A methionine on a helix, beside a short strand, marked this site on A-type ATP synthase subunit E from Methanococcoides burtonii. The binder was a nanobody, and its variants were compared step by step. All structures and effects on binding described here were computed, and none was measured.

Target sequence: MGLETVIKDIMSAAQTEVNVINADADAEVSQILDDARQTAKKIMGDRLAKAEDDIKRLRQQEISSANLEVKRAMLNARKEVLDKVYNNAIDSIVSLPGSKQEELLKAIIDENDSNGSNIYSNKDSEKLVRKLSSLEYAGNIDCIGGLTIENSDGTVRLDYTYDMILKNVNEQSLKQTSDILFG

Starting nanobody: QWQLVESGGGLVQAGGSLRLSCTASGFSFSANGLGWYRQTAGNEREWVALIEGGGRTSYADSVKGRFTISRDNAKNTVYLQMNSLKPEDTAVYYCTARRPRNIFYSVEYWGQGTPVTVSS

Predicted structure:
Amino acid sequence: MGLETVIKDIMSAAQTEVNVINADADAEVSQILDDARQTAKKIMGDRLAKAEDDIKRLRQQEISSANLEVKRAMLNARKEVLDKVYNNAIDSIVSLPGSKQEELLKAIIDENDSNGSNIYSNKDSEKLVRKLSSLEYAGNIDCIGGLTIENSDGTVRLDYTYDMILKNVNEQSLKQTSDILFG
Amino acid sequence: QWQLVESGGGLVQAGGSLRLSCTASGFSFSANGLGWYRQTAGNEREWVALIEGGGRTSYADSVKGRFTISRDNAKNTVYLQMNSLKPEDTAVYYCTARRPRNIFYSVEYWGQGTPVTVSS
């Protein structure tokens, strides 16, 4: 057993200790990497779940906004059609022949002549209304046509103007006309 | 017997405020269009404000932003709150209720009026 054998035994014992130290370091590194991989997986999973929730919320907002825009467009289109129908009715009444306008005024006056005291019309109808009615002609009013009848103390007024007739027809039939056209 | 009675008029200095009231007796306001008109001597009645049965309000340009119309159906009363009054607002103020009878005519009921004087 020479000096060479003792030296080799010392070197072999040192190498064994180095190998144990390196194996322990490798195990720690592996554990650190495994922990990092698990943390990264959790972070990615949480981010994906949040992104899916955000997408779902955005889709619901877009659907709700689009539905409101469609409802607004439909309401505007309905209003435009109803406005055209109303304007055509005004044009039709204004363009009635003079004989038909006289017939309308006479019918109103005959129905109401005994119950009022004062009568009003626009300037264009004044001569005709004075001819057709025994009530006191009390002045001109600003209207498309027709007449107004008032009691003696002015507390009750009957409005038979064409302006009011068209407004009443529009208000009463707006629901019916809308249901027929857009039902 | 249908009747409209206005109250709350009087003398007030320019920049002041008044609240007019109009109470119906013998009928309910609930379905009526309600309004206020005013009249100066020698002139026609001028529309001031309207409140519809559904609560929608409208105003003449000369009073917009200064006057507010409101209704209390439980008290059968319509109000006109008049702020920042001007001498030009001096008039007799009339309450009115309007109801269509059918598509051919409407009936308008009118009060006796309440005088308002705005001094400079």

In the starting model, CDR3 and the framework residue after it ran along the target strand. Binder S106, E108 and W110 formed backbone hydrogen bonds with target D159, R157 and T155, while binder Y105, V107 and Y109 rested against target Y160, L158 and V156. The methionine, M164, met binder R98 and S106. This design was the first lead.

Step 1 tried R98→D + P100→A + S106→N in CDR3. R98 lay against target M164 near K167, P100 grazed target N168, and S106 touched both strand and helix. Predicted binding was greatly reduced. The nanobody could no longer be placed reliably, so its contacts could not show which mutation was responsible.

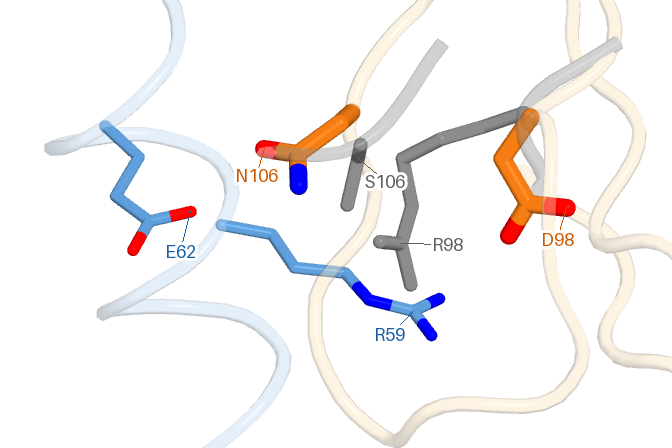
S106→N and R98→D with target R59 and E62, the old binder overlaid on the new pose; old side chains are gray, new ones orange and target residues blue. Here and below, any dashes link polar atoms that lie close in one sampled model; the discussion ignores those that don't recur across predictions.

Step 2 combined R98→K + N102→G + S106→N, changing both residues on target M164 and a CDR3 asparagine that had a backbone hydrogen bond to target N168. The variant ranked lower. N106 kept the serine's contacts and binder R56 gained a salt bridge to target E171, but K98 had no lasting contact and G102 only brushed N168. Losing the arginine's packing may have mattered, though the effects were not separated.

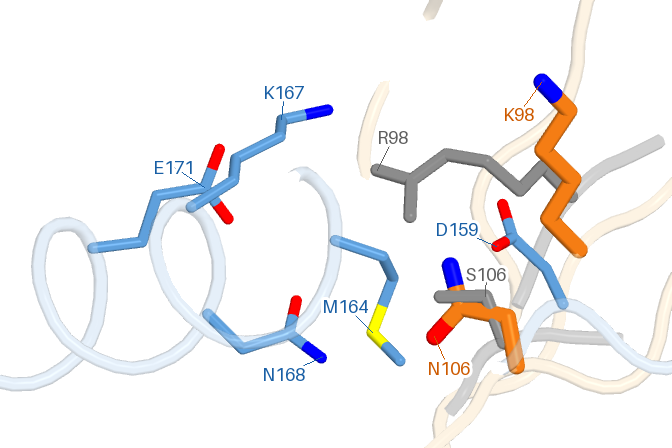
S106→N and R98→K with target D159, M164, K167, N168 and E171.

In step 3, E108→I replaced a CDR3 glutamate that paired with the backbone of target R157 and sat near the acidic D159. The mutation was predicted to improve binding, and the variant became the current lead. Isoleucine kept the backbone bond and packed against R157, probably trading charge repulsion for nonpolar contact. On the helix, binder E52 gained a salt bridge to target K167, while R98 packed against K167 and hydrogen-bonded to N168.

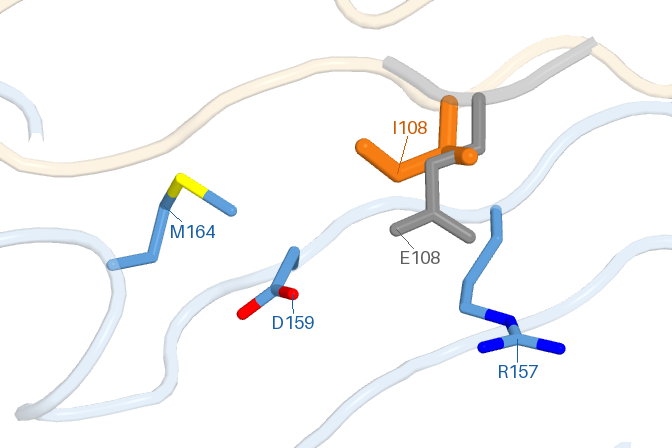
E108→I with target R157, D159 and M164.

Step 4 made R98→E + S106→E + I108→D. In the current lead, R98 touched target M164, K167 and N168 and formed a salt bridge with E171, while S106 and I108 paired with the strand. The predicted effect was strongly negative, and no dependable pose emerged. Acidic side chains close to target D159 and E171 plausibly caused repulsion, but no single mutation could be blamed.

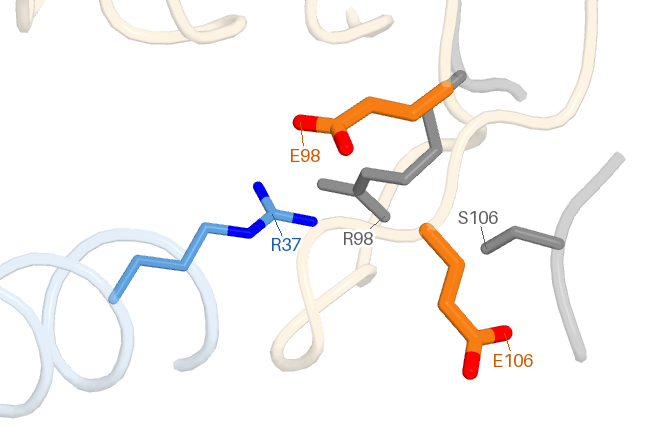
R98→E and S106→E with target R37, the old binder overlaid on the new pose.

Step 5 moved to CDR2 with G53→V, at a glycine without persistent target contact. Predicted binding was essentially unchanged, and the current lead stayed. Valine also made no steady contact, which may explain its tolerance, although the neighboring E52 lost its salt bridge to target K167.

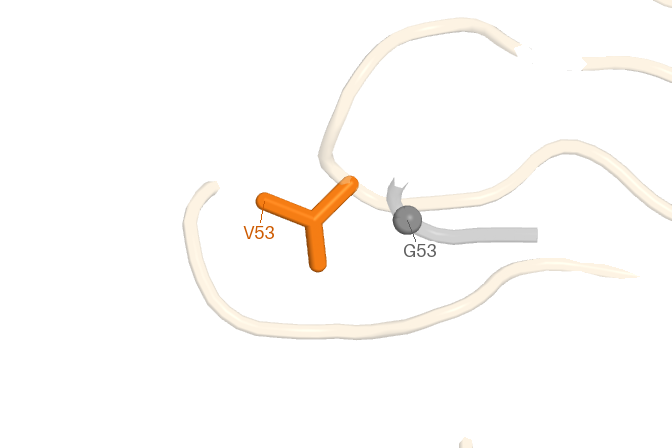
G53→V, with no target residue near enough to draw.

Step 6, I103→H, altered a CDR3 residue in light contact with target I165, N168, V169 and Q172. It ranked far lower, and the model gave no trustworthy placement. The polar histidine ring may have suited the nonpolar I165 and V169 poorly, however slight the original contact looked.

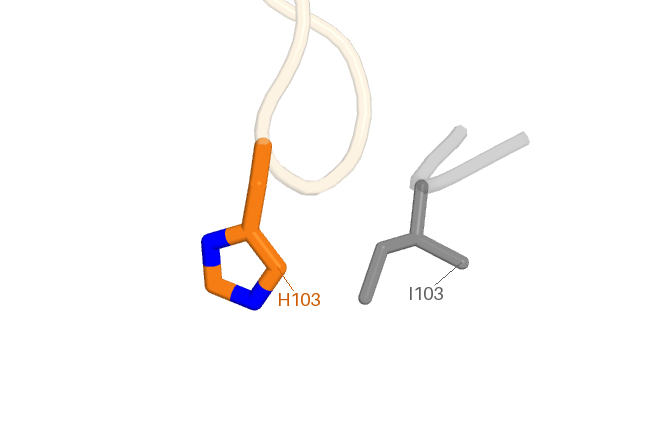
I103→H, the old binder overlaid on the new pose, with no target residue in range.

Step 7 put G53→P at the same noncontacting CDR2 glycine as step 5. This was predicted to impair binding. Proline did not engage the target, and both the E52 salt bridge to target K167 and the R98 hydrogen bond to target N168 disappeared. Valine had lost that salt bridge without penalty, so a wider disturbance from proline's rigid backbone seemed the likelier cause.

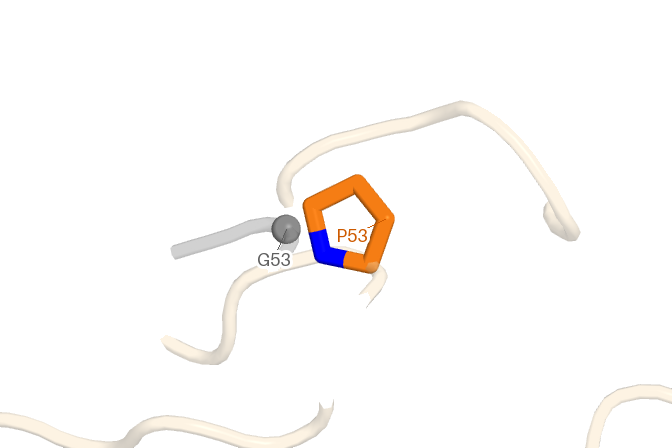
G53→P, with no target residue close enough to show.

In step 8, N102→D placed a charge on the residue that had a backbone hydrogen bond to target N168. The mutation was expected to reduce affinity. That bond survived, and binder I103 and I108 gained contacts with target N168 and D159, respectively. However, the E52 salt bridge and R98 packing at target K167 were lost, as was a hydrogen bond from binder S106 to N168. The charge may have shifted the loop along the helix.

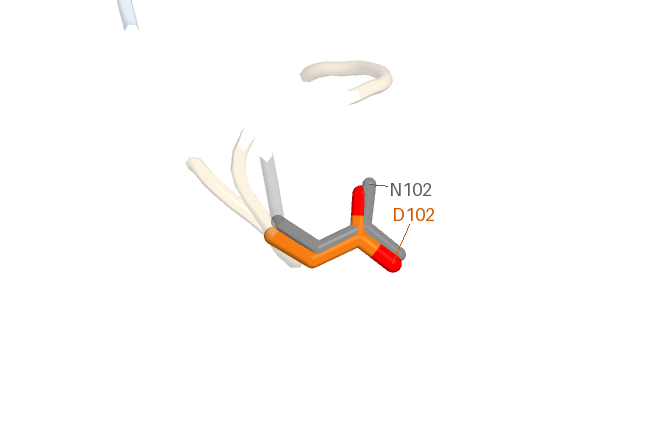
N102→D, with no target residue in drawing range.

Step 9 tested I103→N, at the isoleucine that skimmed the target around I165 and V169. Predicted binding fell sharply, leaving no reliable pose. Two differently shaped polar residues had now fared alike here, suggesting that the position needed a hydrophobic side chain.

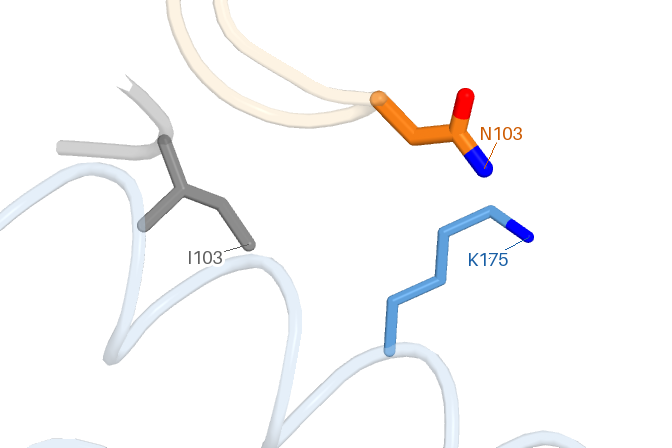
I103→N with target K175, the old binder overlaid on the new pose.

Step 10 changed one residue in each CDR with S28→D + G53→V + R99→E. None of the three had touched the target consistently. The combination ranked higher and was carried forward as the current lead. The new residues made no lasting contacts either, so the interface did not explain the gain. G53→V had been neutral alone, which hinted at the two charge changes without establishing a role for either.

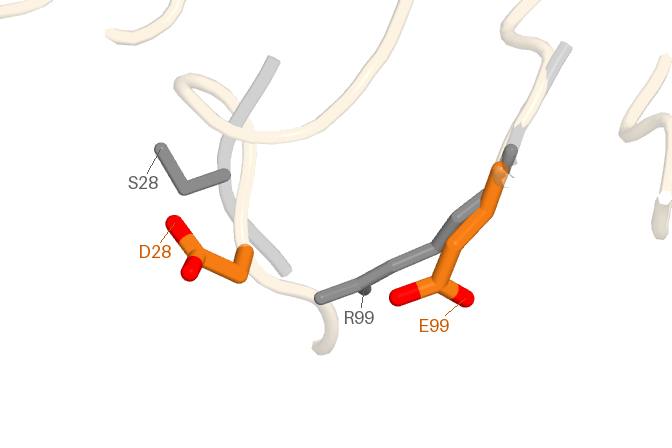
S28→D and R99→E, with no target residue near enough to draw.

Step 11 was R98→N, at the arginine spanning target M164, K167, N168 and E171. The predicted effect was negative. Asparagine only grazed M164 and K167, and binder E52 lost its salt bridge. Arginine's length and charged, hydrogen-bonding tip probably let it cover the methionine and reach E171 together, outweighing its closeness to the positive K167.

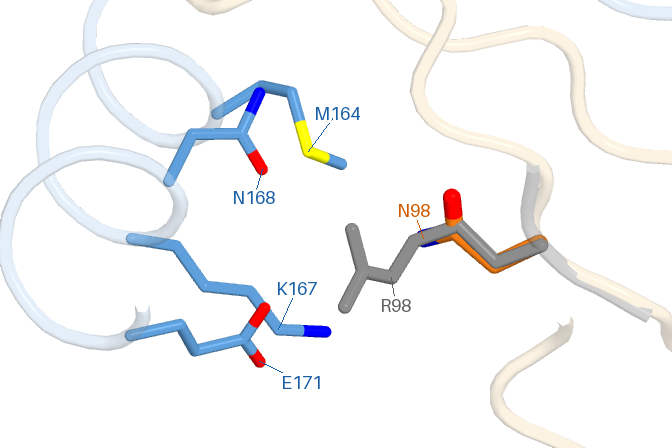
R98→N with target M164, K167, N168 and E171.

With Y105→I, step 12 replaced the CDR3 tyrosine resting on target Y160. Predicted binding was reduced. Isoleucine still met Y160, and binder F104 and I108 gained packing on target I165 and R157. A broad aromatic ring presumably fitted against the target tyrosine better than a branched aliphatic chain.

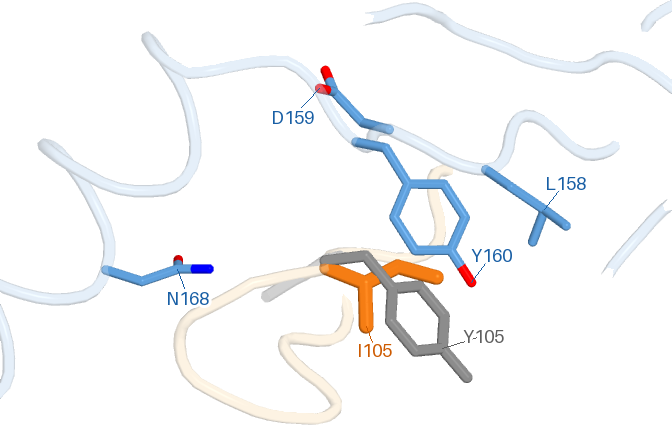
Y105→I with target L158, D159, Y160 and N168.

Step 13 introduced S106→L where serine paired with the backbone of target D159 and lay against M164. A large loss of affinity was expected. Leucine retained both contacts, and some packing appeared elsewhere, but binder R98 came off M164 and E52 lost its salt bridge to target K167. The bulkier side chain likely crowded the space between strand and helix.

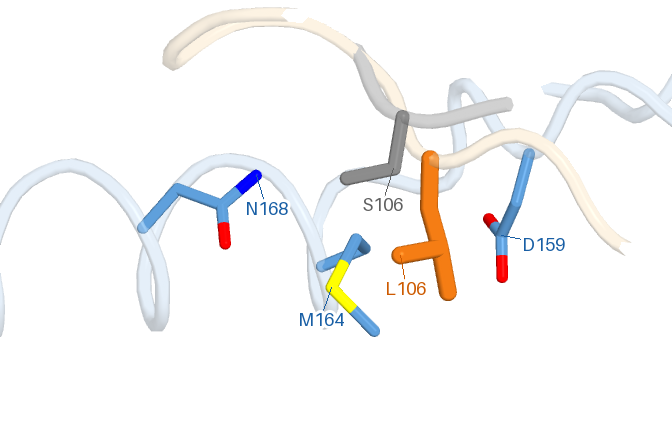
S106→L with target D159, M164 and N168.

Step 14 applied N102→G alone, at the asparagine with the backbone bond to target N168. Predicted binding was slightly improved, making this the current lead. Glycine barely reached N168, so the contacts offered no clear reason; added flexibility may have relaxed the loop. The result also suggested that the other two mutations drove the decline in step 2, although the background differed.

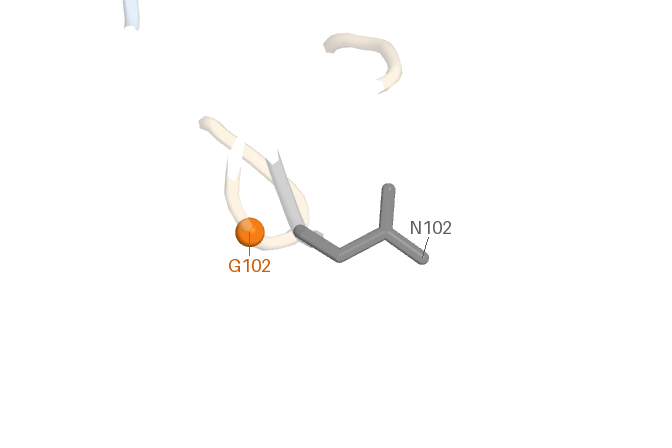
N102→G, with no target residue close enough to show.

In step 15, E52→D shortened the CDR2 glutamate that formed a salt bridge with target K167 near the acidic E171. It ranked about level with the current lead and was not kept. Aspartate had no stable target contact, while binder R56 gained packing on target L174. Losing an attraction and a repulsion together may have roughly canceled out.

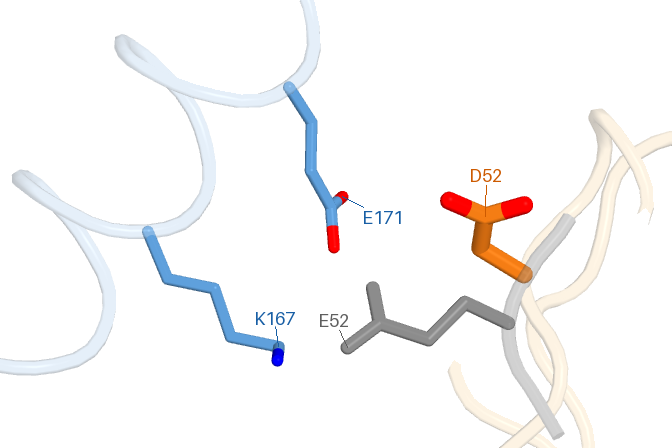
E52→D with target K167 and E171.

The best design overall came from step 14 and carried S28→D + G53→V + R99→E + N102→G + E108→I. It ranked far higher than the start, and its interface was predicted with confidence.

Final nanobody: QWQLVESGGGLVQAGGSLRLSCTASGFDFSANGLGWYRQTAGNEREWVALIEVGGRTSYADSVKGRFTISRDNAKNTVYLQMNSLKPEDTAVYYCTAREPRGIFYSVIYWGQGTPVTVSS

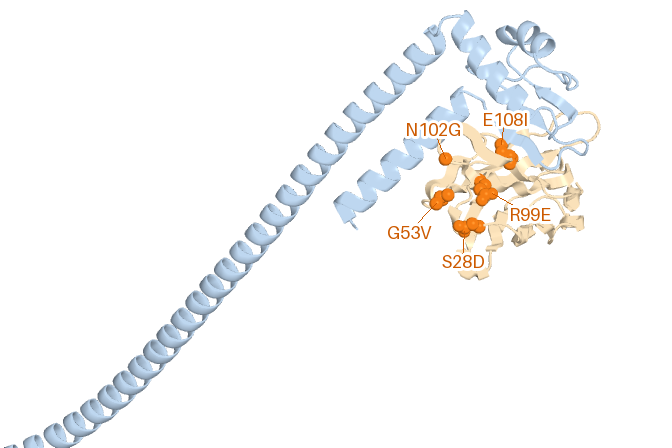
The whole final complex, with the target pale blue, the binder pale orange and side chains that differ from the start as orange spheres.

Overall, the predictions favored a binder that paired with the target strand through the backbones of positions 106, 108 and 110. They preferred a small serine at 106, a hydrophobic residue over an acid at 108, and an aromatic ring at 105 against target Y160. Binder W2, V107, Y109 and W110 also packed along the strand but were never varied. On the helix side, they favored arginine at 98, reaching from target M164 to E171, and a nonpolar residue at 103 against target V169. Glycine at 102 had a slight edge, and the E52 salt bridge appeared dispensable. They disfavored bulk at 106, polar residues at 103, shorter side chains at 98, aspartate at 102 and proline at 53. Added acids were accommodated at 28 and 99, which made no steady contact, but combinations that put them beside target D159 or E171 ranked far lower.